# Mutating a minibinder against a Sushi domain-containing protein

The target was a Sushi domain-containing protein from Strongyloidea, possibly a single domain of it.

Target sequence: LDYSHFFRDFIQTWYYLLHSLCGTVVIALNCLHPFVPENGYVTFDVPAPYIPSTIAKYSCAAGFDSIGGTDRRACTSSGRWTGEAPTCAIDVAAGKPATQAST

Starting binder sequence: SPLLRKQMELNMPQIRKLQKLIIAKLRKKGHHKLADEFEKAVERLEKAMEKALDDPNGLPELFKAFDEAVKVVKKIRALN

Computed backbone of the complex, before any changes:
């Protein structure tokens, strides 16, 4: 279900609050590990901790195609990843044209 | 949810490190009662997050635990 978005926002908010108590400058935060799609994986151009400008690159496991989101996300200085993680789905209907079943 | 649980496992070490640093800082400055409050609040928050990972019926307790944790954060900020 989609309630992982609520958890991600919740964890991100708590992370900001904790940094504010540690005296860390909020405008230059490291990113938390990003969402990893089911049947996919993510790699990084630098090891943790993920500093601003780190690139997260997404790939789907064999037999799955990426839909939505982007295959690359960058860590911003606000501690958030750009864009959205893709979904990895079985390509069982990819050859079917969209129908005009509009109403 | 296996994905949400995996994300929590990947992120919790960084979060726990920050929480421990805050607790240590409070105790070094002599704020032991507030450090105890914060420690209890973060324990409740983690337990509530763990429950809510698999069960949306855990969300009310998660929001309640978060509200309590934020109250402690406000007390810590009021020290300075």

All structures and outcomes here come from computational prediction, and real binding may differ.

## 1. R77Y

The starting design was the first parent, or best design so far. Its R77, in helix 3, formed a hydrogen bond with target S20. The variant ranked worse. Tyrosine kept that bond and reached target L21, but binder F66 lost target L17. The rigid ring may have fitted this edge less well than a flexible, charged chain.

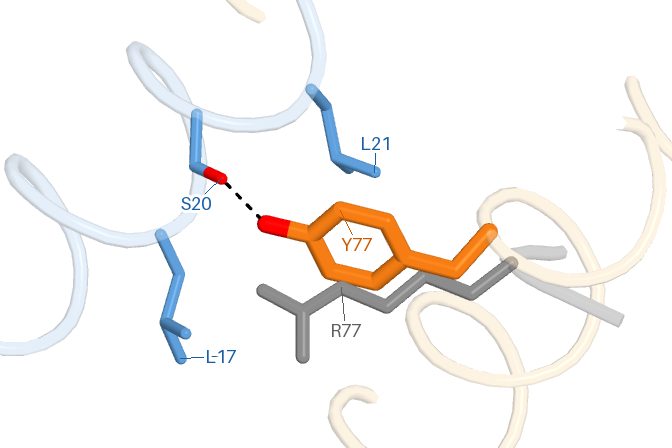
R77Y near target L17, S20 and L21, with the old side chain in gray, the new one in orange and target residues in blue. Only one of the repeated predictions is pictured each time, with dashes for its possible hydrogen bonds; a bond that most other predictions lack is treated as absent in the text.

## 2. Q7N+K25M+K74N

In binder helix 1, Q7 lay against target F35 and K25 grazed target L21 and C22, while K74 in helix 3 had no lasting contact. The combination was predicted to be severely damaging. The binder could not be placed reliably, so no single mutation could be blamed.

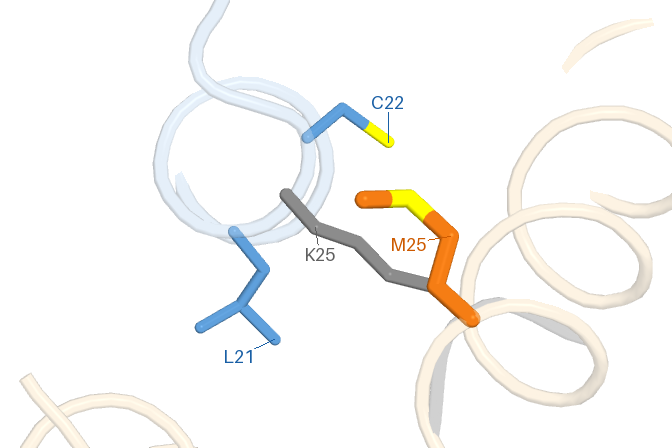
K25M near target L21 and C22, with the variant overlaid on the parent's pose.

## 3. N11H

Binder N11, in helix 1, rested against target loop residues L32 and H33 and hydrogen-bonded to the H33 backbone. Histidine ranked far worse, leaving the binding mode uncertain. Its bulkier ring probably could not reproduce the amide's bonding geometry.

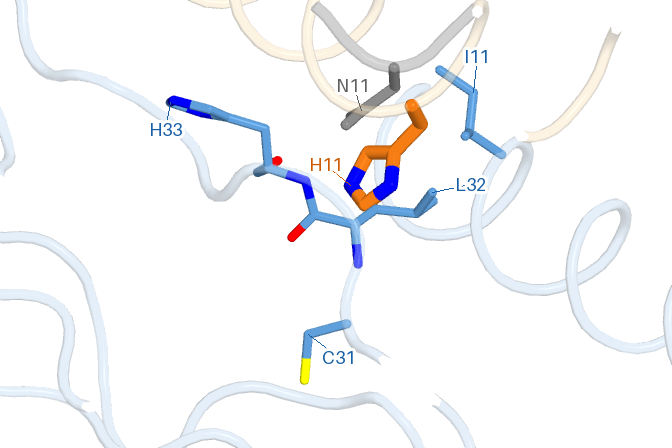
N11H near target I11, C31, L32 and H33, overlaid on the parent's pose.

## 4. Q14F+Q19V+L45Y

Binder Q14 touched target L32, and Q19 hydrogen-bonded to target W14 and touched target L18. L45, in helix 2, covered target F10 and W14. Together the mutations were predicted to be deleterious. F14 moved to target Y15, Y45 kept both aromatic partners, and V19 retained only target L18. Valine's inability to make the hydrogen bond was a plausible, though unisolated, cause.

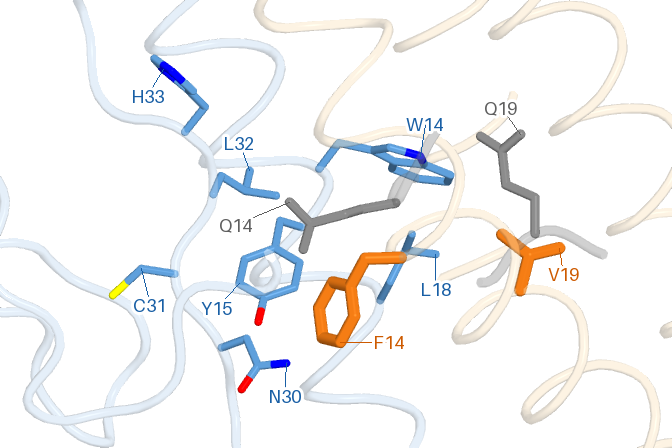
Q14F and Q19V near target W14, Y15, L18 and L32.

## 5. L62I

L62, in binder helix 3, sat against target F7 and F10. The swap was predicted to be neutral. Isoleucine kept both partners, and binder L59 gained target F6. An aliphatic group of equal size apparently served these rings equally well.

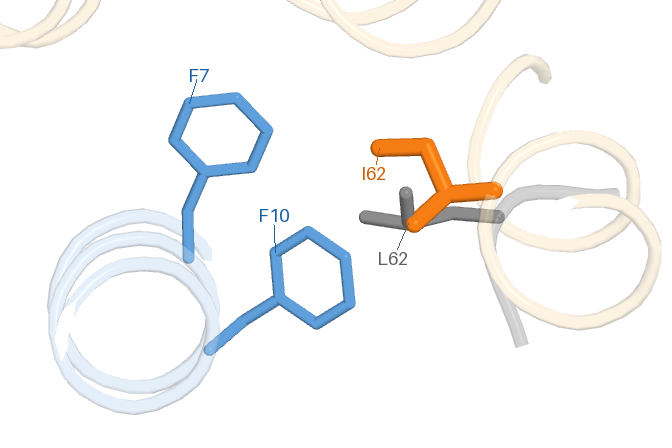
L62I beside target F7 and F10.

## 6. Q7N+K25M

This pair again replaced the binder's Q7, beside target F35, and K25, at the fringe of target L21 and C22. It ranked worse, and no dependable complex emerged. The penalty was smaller than in variant 2, suggesting that K74N had added harm there, but the two remaining mutations were not separated.

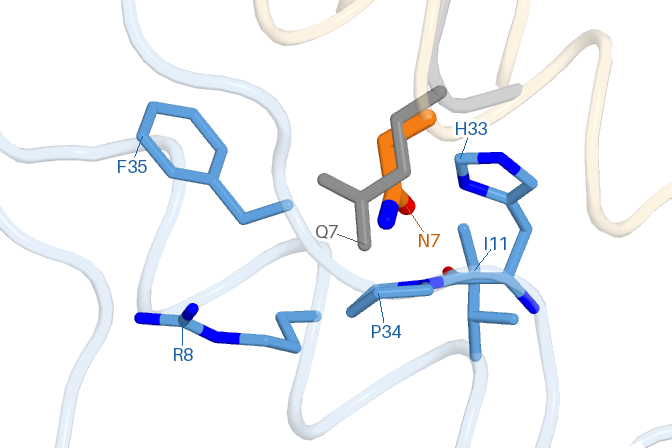
Q7N near target H33, P34 and F35, overlaid on the parent's pose.

## 7. L3N+R77K

Binder L3, at the start of helix 1, leaned on target F35, P37 and E38, and R77 bonded to target S20. The pair was predicted to be advantageous and became the new parent. N3 hydrogen-bonded to the backbone of target V36, K77 lay against target L21, and binder L59 gained target F6. An amide may suit the exposed loop backbone better than leucine, although either mutation could have supplied the gain.

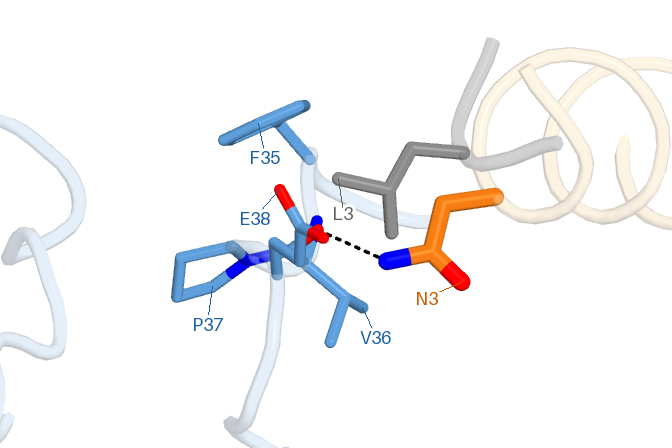
L3N beside target F35, V36, P37 and E38.

## 8. L45F

Binder L45 contacted target F10 and W14. Phenylalanine ranked level with the parent. It kept both contacts, while binder M49 shifted from target F10 to I11 and binder F63 reached target F10. The neighbors seemed to absorb the larger ring by rearranging.

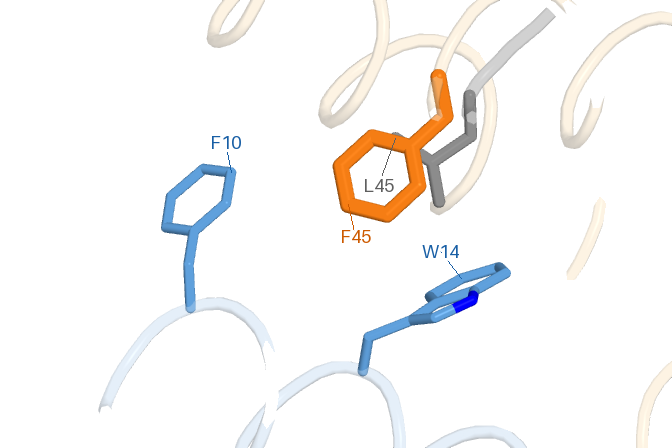
L45F beside target F10 and W14.

## 9. L62V+A69W

In binder helix 3, L62 touched target F7 and F10, and A69 faced target W14. The variant was predicted to be damaging. V62 lost target F7, while W69 spread across target W14, L17 and L18. Binder F38, V42 and F66 lost target W14, which instead met binder M12, I15 and E46. The large indole may have displaced that target ring, though the shortening at 62 could also have mattered.

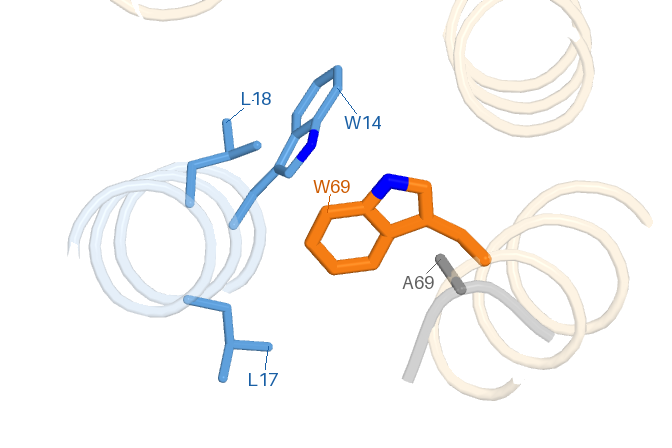
A69W beside target W14, L17 and L18.

## 10. Q7S+L62F

In this parent, binder Q7 bonded to the backbone of target H33 and touched F35, while L62 met target F7 and F10. Changing both ranked far worse, with no trustworthy placement. Serine may have been too short for the loop, or phenylalanine too large for the space between the rings.

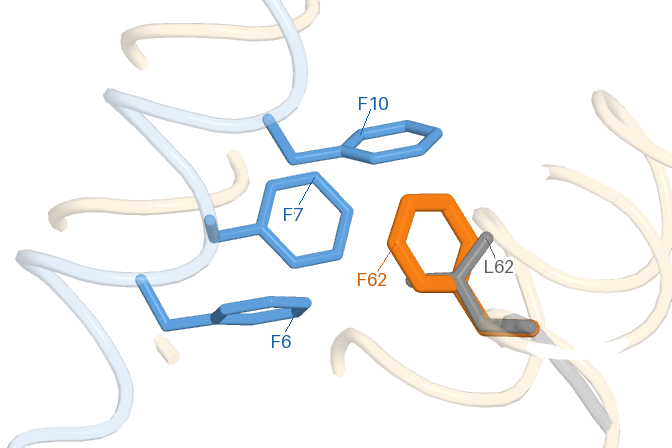
L62F near target F6, F7 and F10, overlaid on the parent's pose.

## 11. P56K

P56, in binder helix 3, touched target Y3. Lysine was predicted to be tolerated, without improving on the parent. It kept that contact, presumably through its hydrocarbon stem. Elsewhere, gains offset losses: binder F63 replaced L45 and M49 at target F10, and binder F66 moved from target L17 to T13.

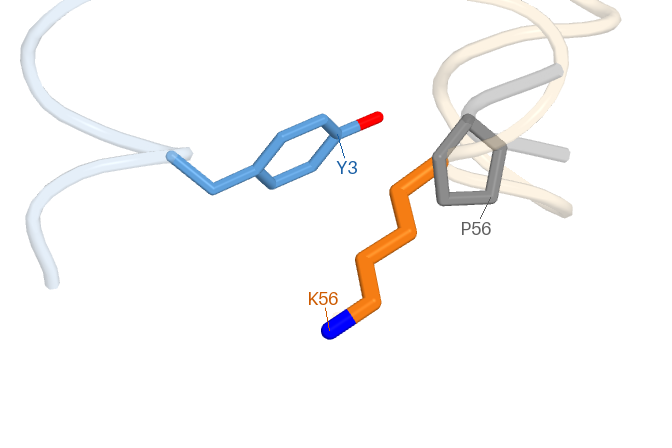
P56K beside target Y3.

## 12. L45Y+P56F

Binder L45 lay on target F10 and W14, and P56 on target Y3. The ranking was essentially unchanged. Y45 kept only target W14, binder F63 took up target F10, and F56 stayed on target Y3. Among other shifts, binder Q7 bonded to the target V36 backbone and binder L59 lost target F6. Both mutated sites appeared to have room for a ring.

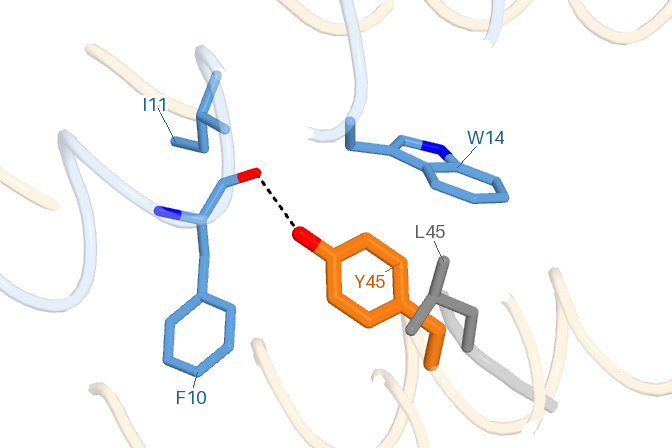
L45Y near target F10, I11 and W14.

## 13. I15V+L21E+L45E

Binder I15 touched target Y15 and L18, binder L21 had no persistent partner, and L45 covered target F10 and W14. The predicted effect was neutral. V15 shifted to target I11, E21 brushed target C22, and binder Q7 again reached the V36 backbone. E45 kept both rings and hydrogen-bonded to target W14, which may have offset the cost of placing a charge among aromatics.

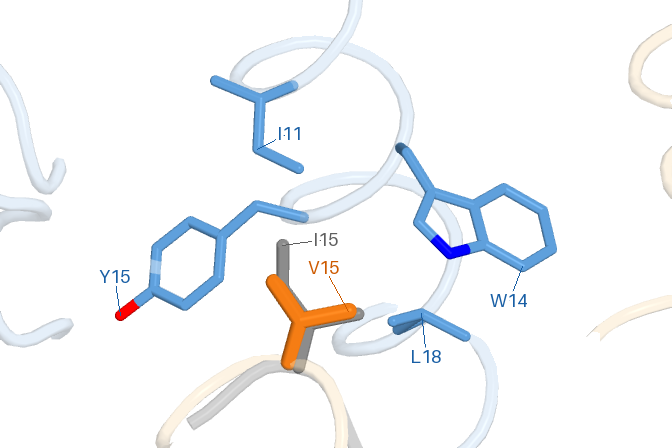
I15V near target I11, W14, Y15 and L18.

## 14. I22F+A52M+D54T

Binder I22 nestled against target L18, L21 and C22. In helix 2, A52 touched target F7 and bonded through its backbone to target Y3, while D54 had no regular contact. This variant ranked worse. F22 kept its partners and T54 stayed clear, but M52 lost both interactions and binder L53 lost target F7. Methionine may have been too large for the close approach that alanine allowed.

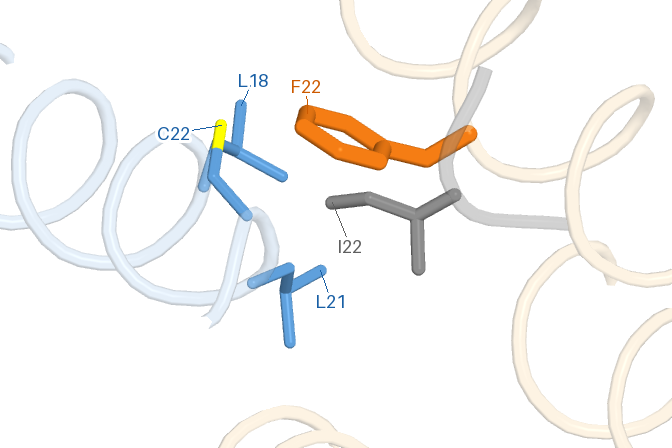
I22F beside target L18, L21 and C22.

## 15. D54E

Binder D54, in helix 2, had no stable contact with the target. Glutamate was predicted to make no real difference. It also stayed out of the interface and preserved the charge, which probably explains the result.

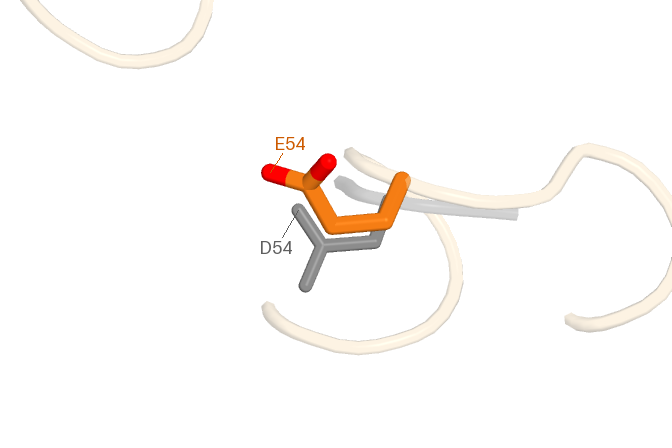
D54E, with no target residue close enough to be drawn.

## 16. Q7N

Binder Q7 bonded to the target H33 backbone and touched F35. On its own, the shorter amide was predicted to be beneficial, and this variant became the parent. N7 kept target F35, touched V36 and bonded to the V36 backbone instead, a geometry that seemed to suit the loop better. The mutation had featured in variants 2 and 6, but there it came with K25M and without L3N+R77K, so its value may depend on context.

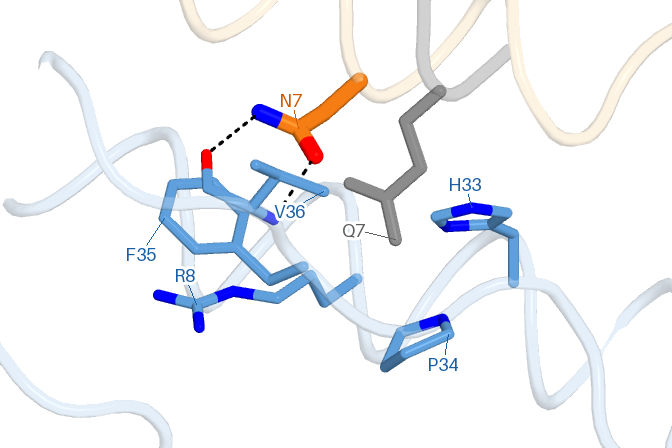
Q7N beside target H33, P34, F35 and V36.

## 17. L4A+F38Y+L59I

Binder L4 contacted target S4 and F7, F38 contacted target W14 and L21, and L59 contacted target Y3 and F6. The set was predicted to be strongly deleterious, and the binder's position became unreliable. Trimming L4, adding a hydroxyl at 38 or altering the branching at 59 could each have disturbed hydrophobic packing.

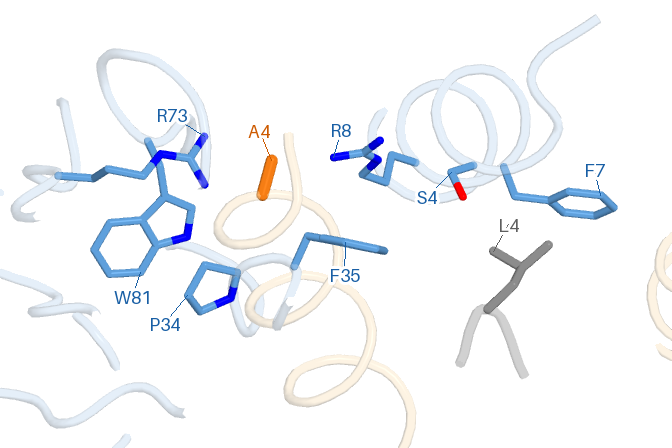
L4A near target S4, F7 and F35, overlaid on the parent's pose.

## 18. L21M+V42A+K77R

Binder L21 had no consistent contact, V42 only skimmed target W14, and K77 bonded to target S20 and touched target L21. The variant ranked better and took over as parent. Neither M21 nor A42 held a target contact, and the restored R77 kept the S20 bond. Binder F38 gained target L18, while F66 lost target W14. The contacts did not clearly explain the improvement. The return of arginine did hint that L3N had driven the gain in variant 7.

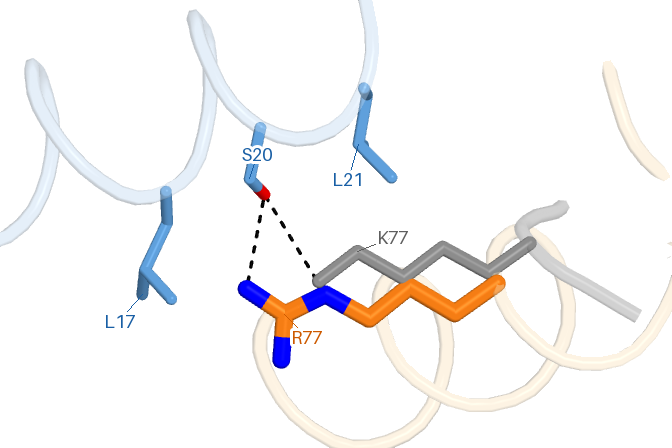
K77R near target L17, S20 and L21.

## 19. N11Q+K25M

Binder N11 touched target L32 and H33 and bonded to the H33 backbone, while K25 lightly met target L21 and C22. These mutations were predicted to be tolerated but brought no gain, so the parent stayed. Q11 preserved the loop interactions and added target I11, and M25 grazed only target L21. Binder I15 gained target L32, while M8 lost target F7 and F35. Unlike histidine, a longer amide could apparently still satisfy the loop backbone.

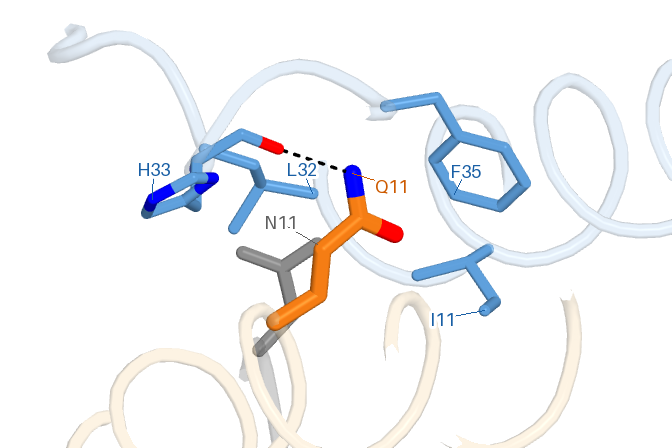
N11Q near target I11, L32, H33 and F35.

## What the predictions favor

The best design was variant 18, which ranked far better than the start and had a confidently predicted interface. It carried L3N+Q7N+L21M+V42A, with position 77 back at arginine.

Final binder sequence: SPNLRKNMELNMPQIRKLQKMIIAKLRKKGHHKLADEFEKAAERLEKAMEKALDDPNGLPELFKAFDEAVKVVKKIRALN

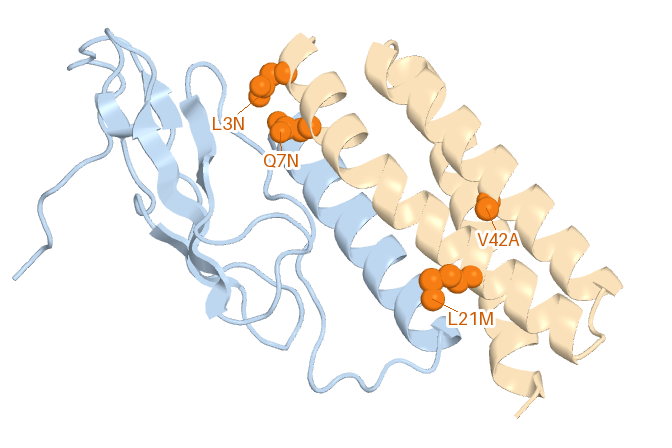
The final complex, with the target in pale blue, the binder in pale orange and side chains that differ from the start as orange spheres.

Along the target loop from L32 to E38, the predictions favored amides that bond to the backbone: binder N3 and N7 to target V36, and binder N11, or glutamine there, to target H33.

Against the target's helical face, they favored a mostly hydrophobic surface. Binder L4, M8, L53, L59, L62 and F66 covered the patch formed by target Y3, F6, F7 and F10, with small A52 bonding to target Y3 through its backbone. Binder F38, L45, A69 and V73 surrounded target W14, and binder I15, L18 and I22 met target L18. Binder Q19 and R77 added hydrogen bonds to target W14 and S20. Positions 45 and 56 accepted varied chemistry, and 62 accepted isoleucine.

The predictions disfavored histidine at binder position 11 and tyrosine at 77. Less certainly, because the mutations came in combinations, they argued against bulk at 52 or 69, a change of size at 62, trimming L4 and removing the amide at 7 or 19.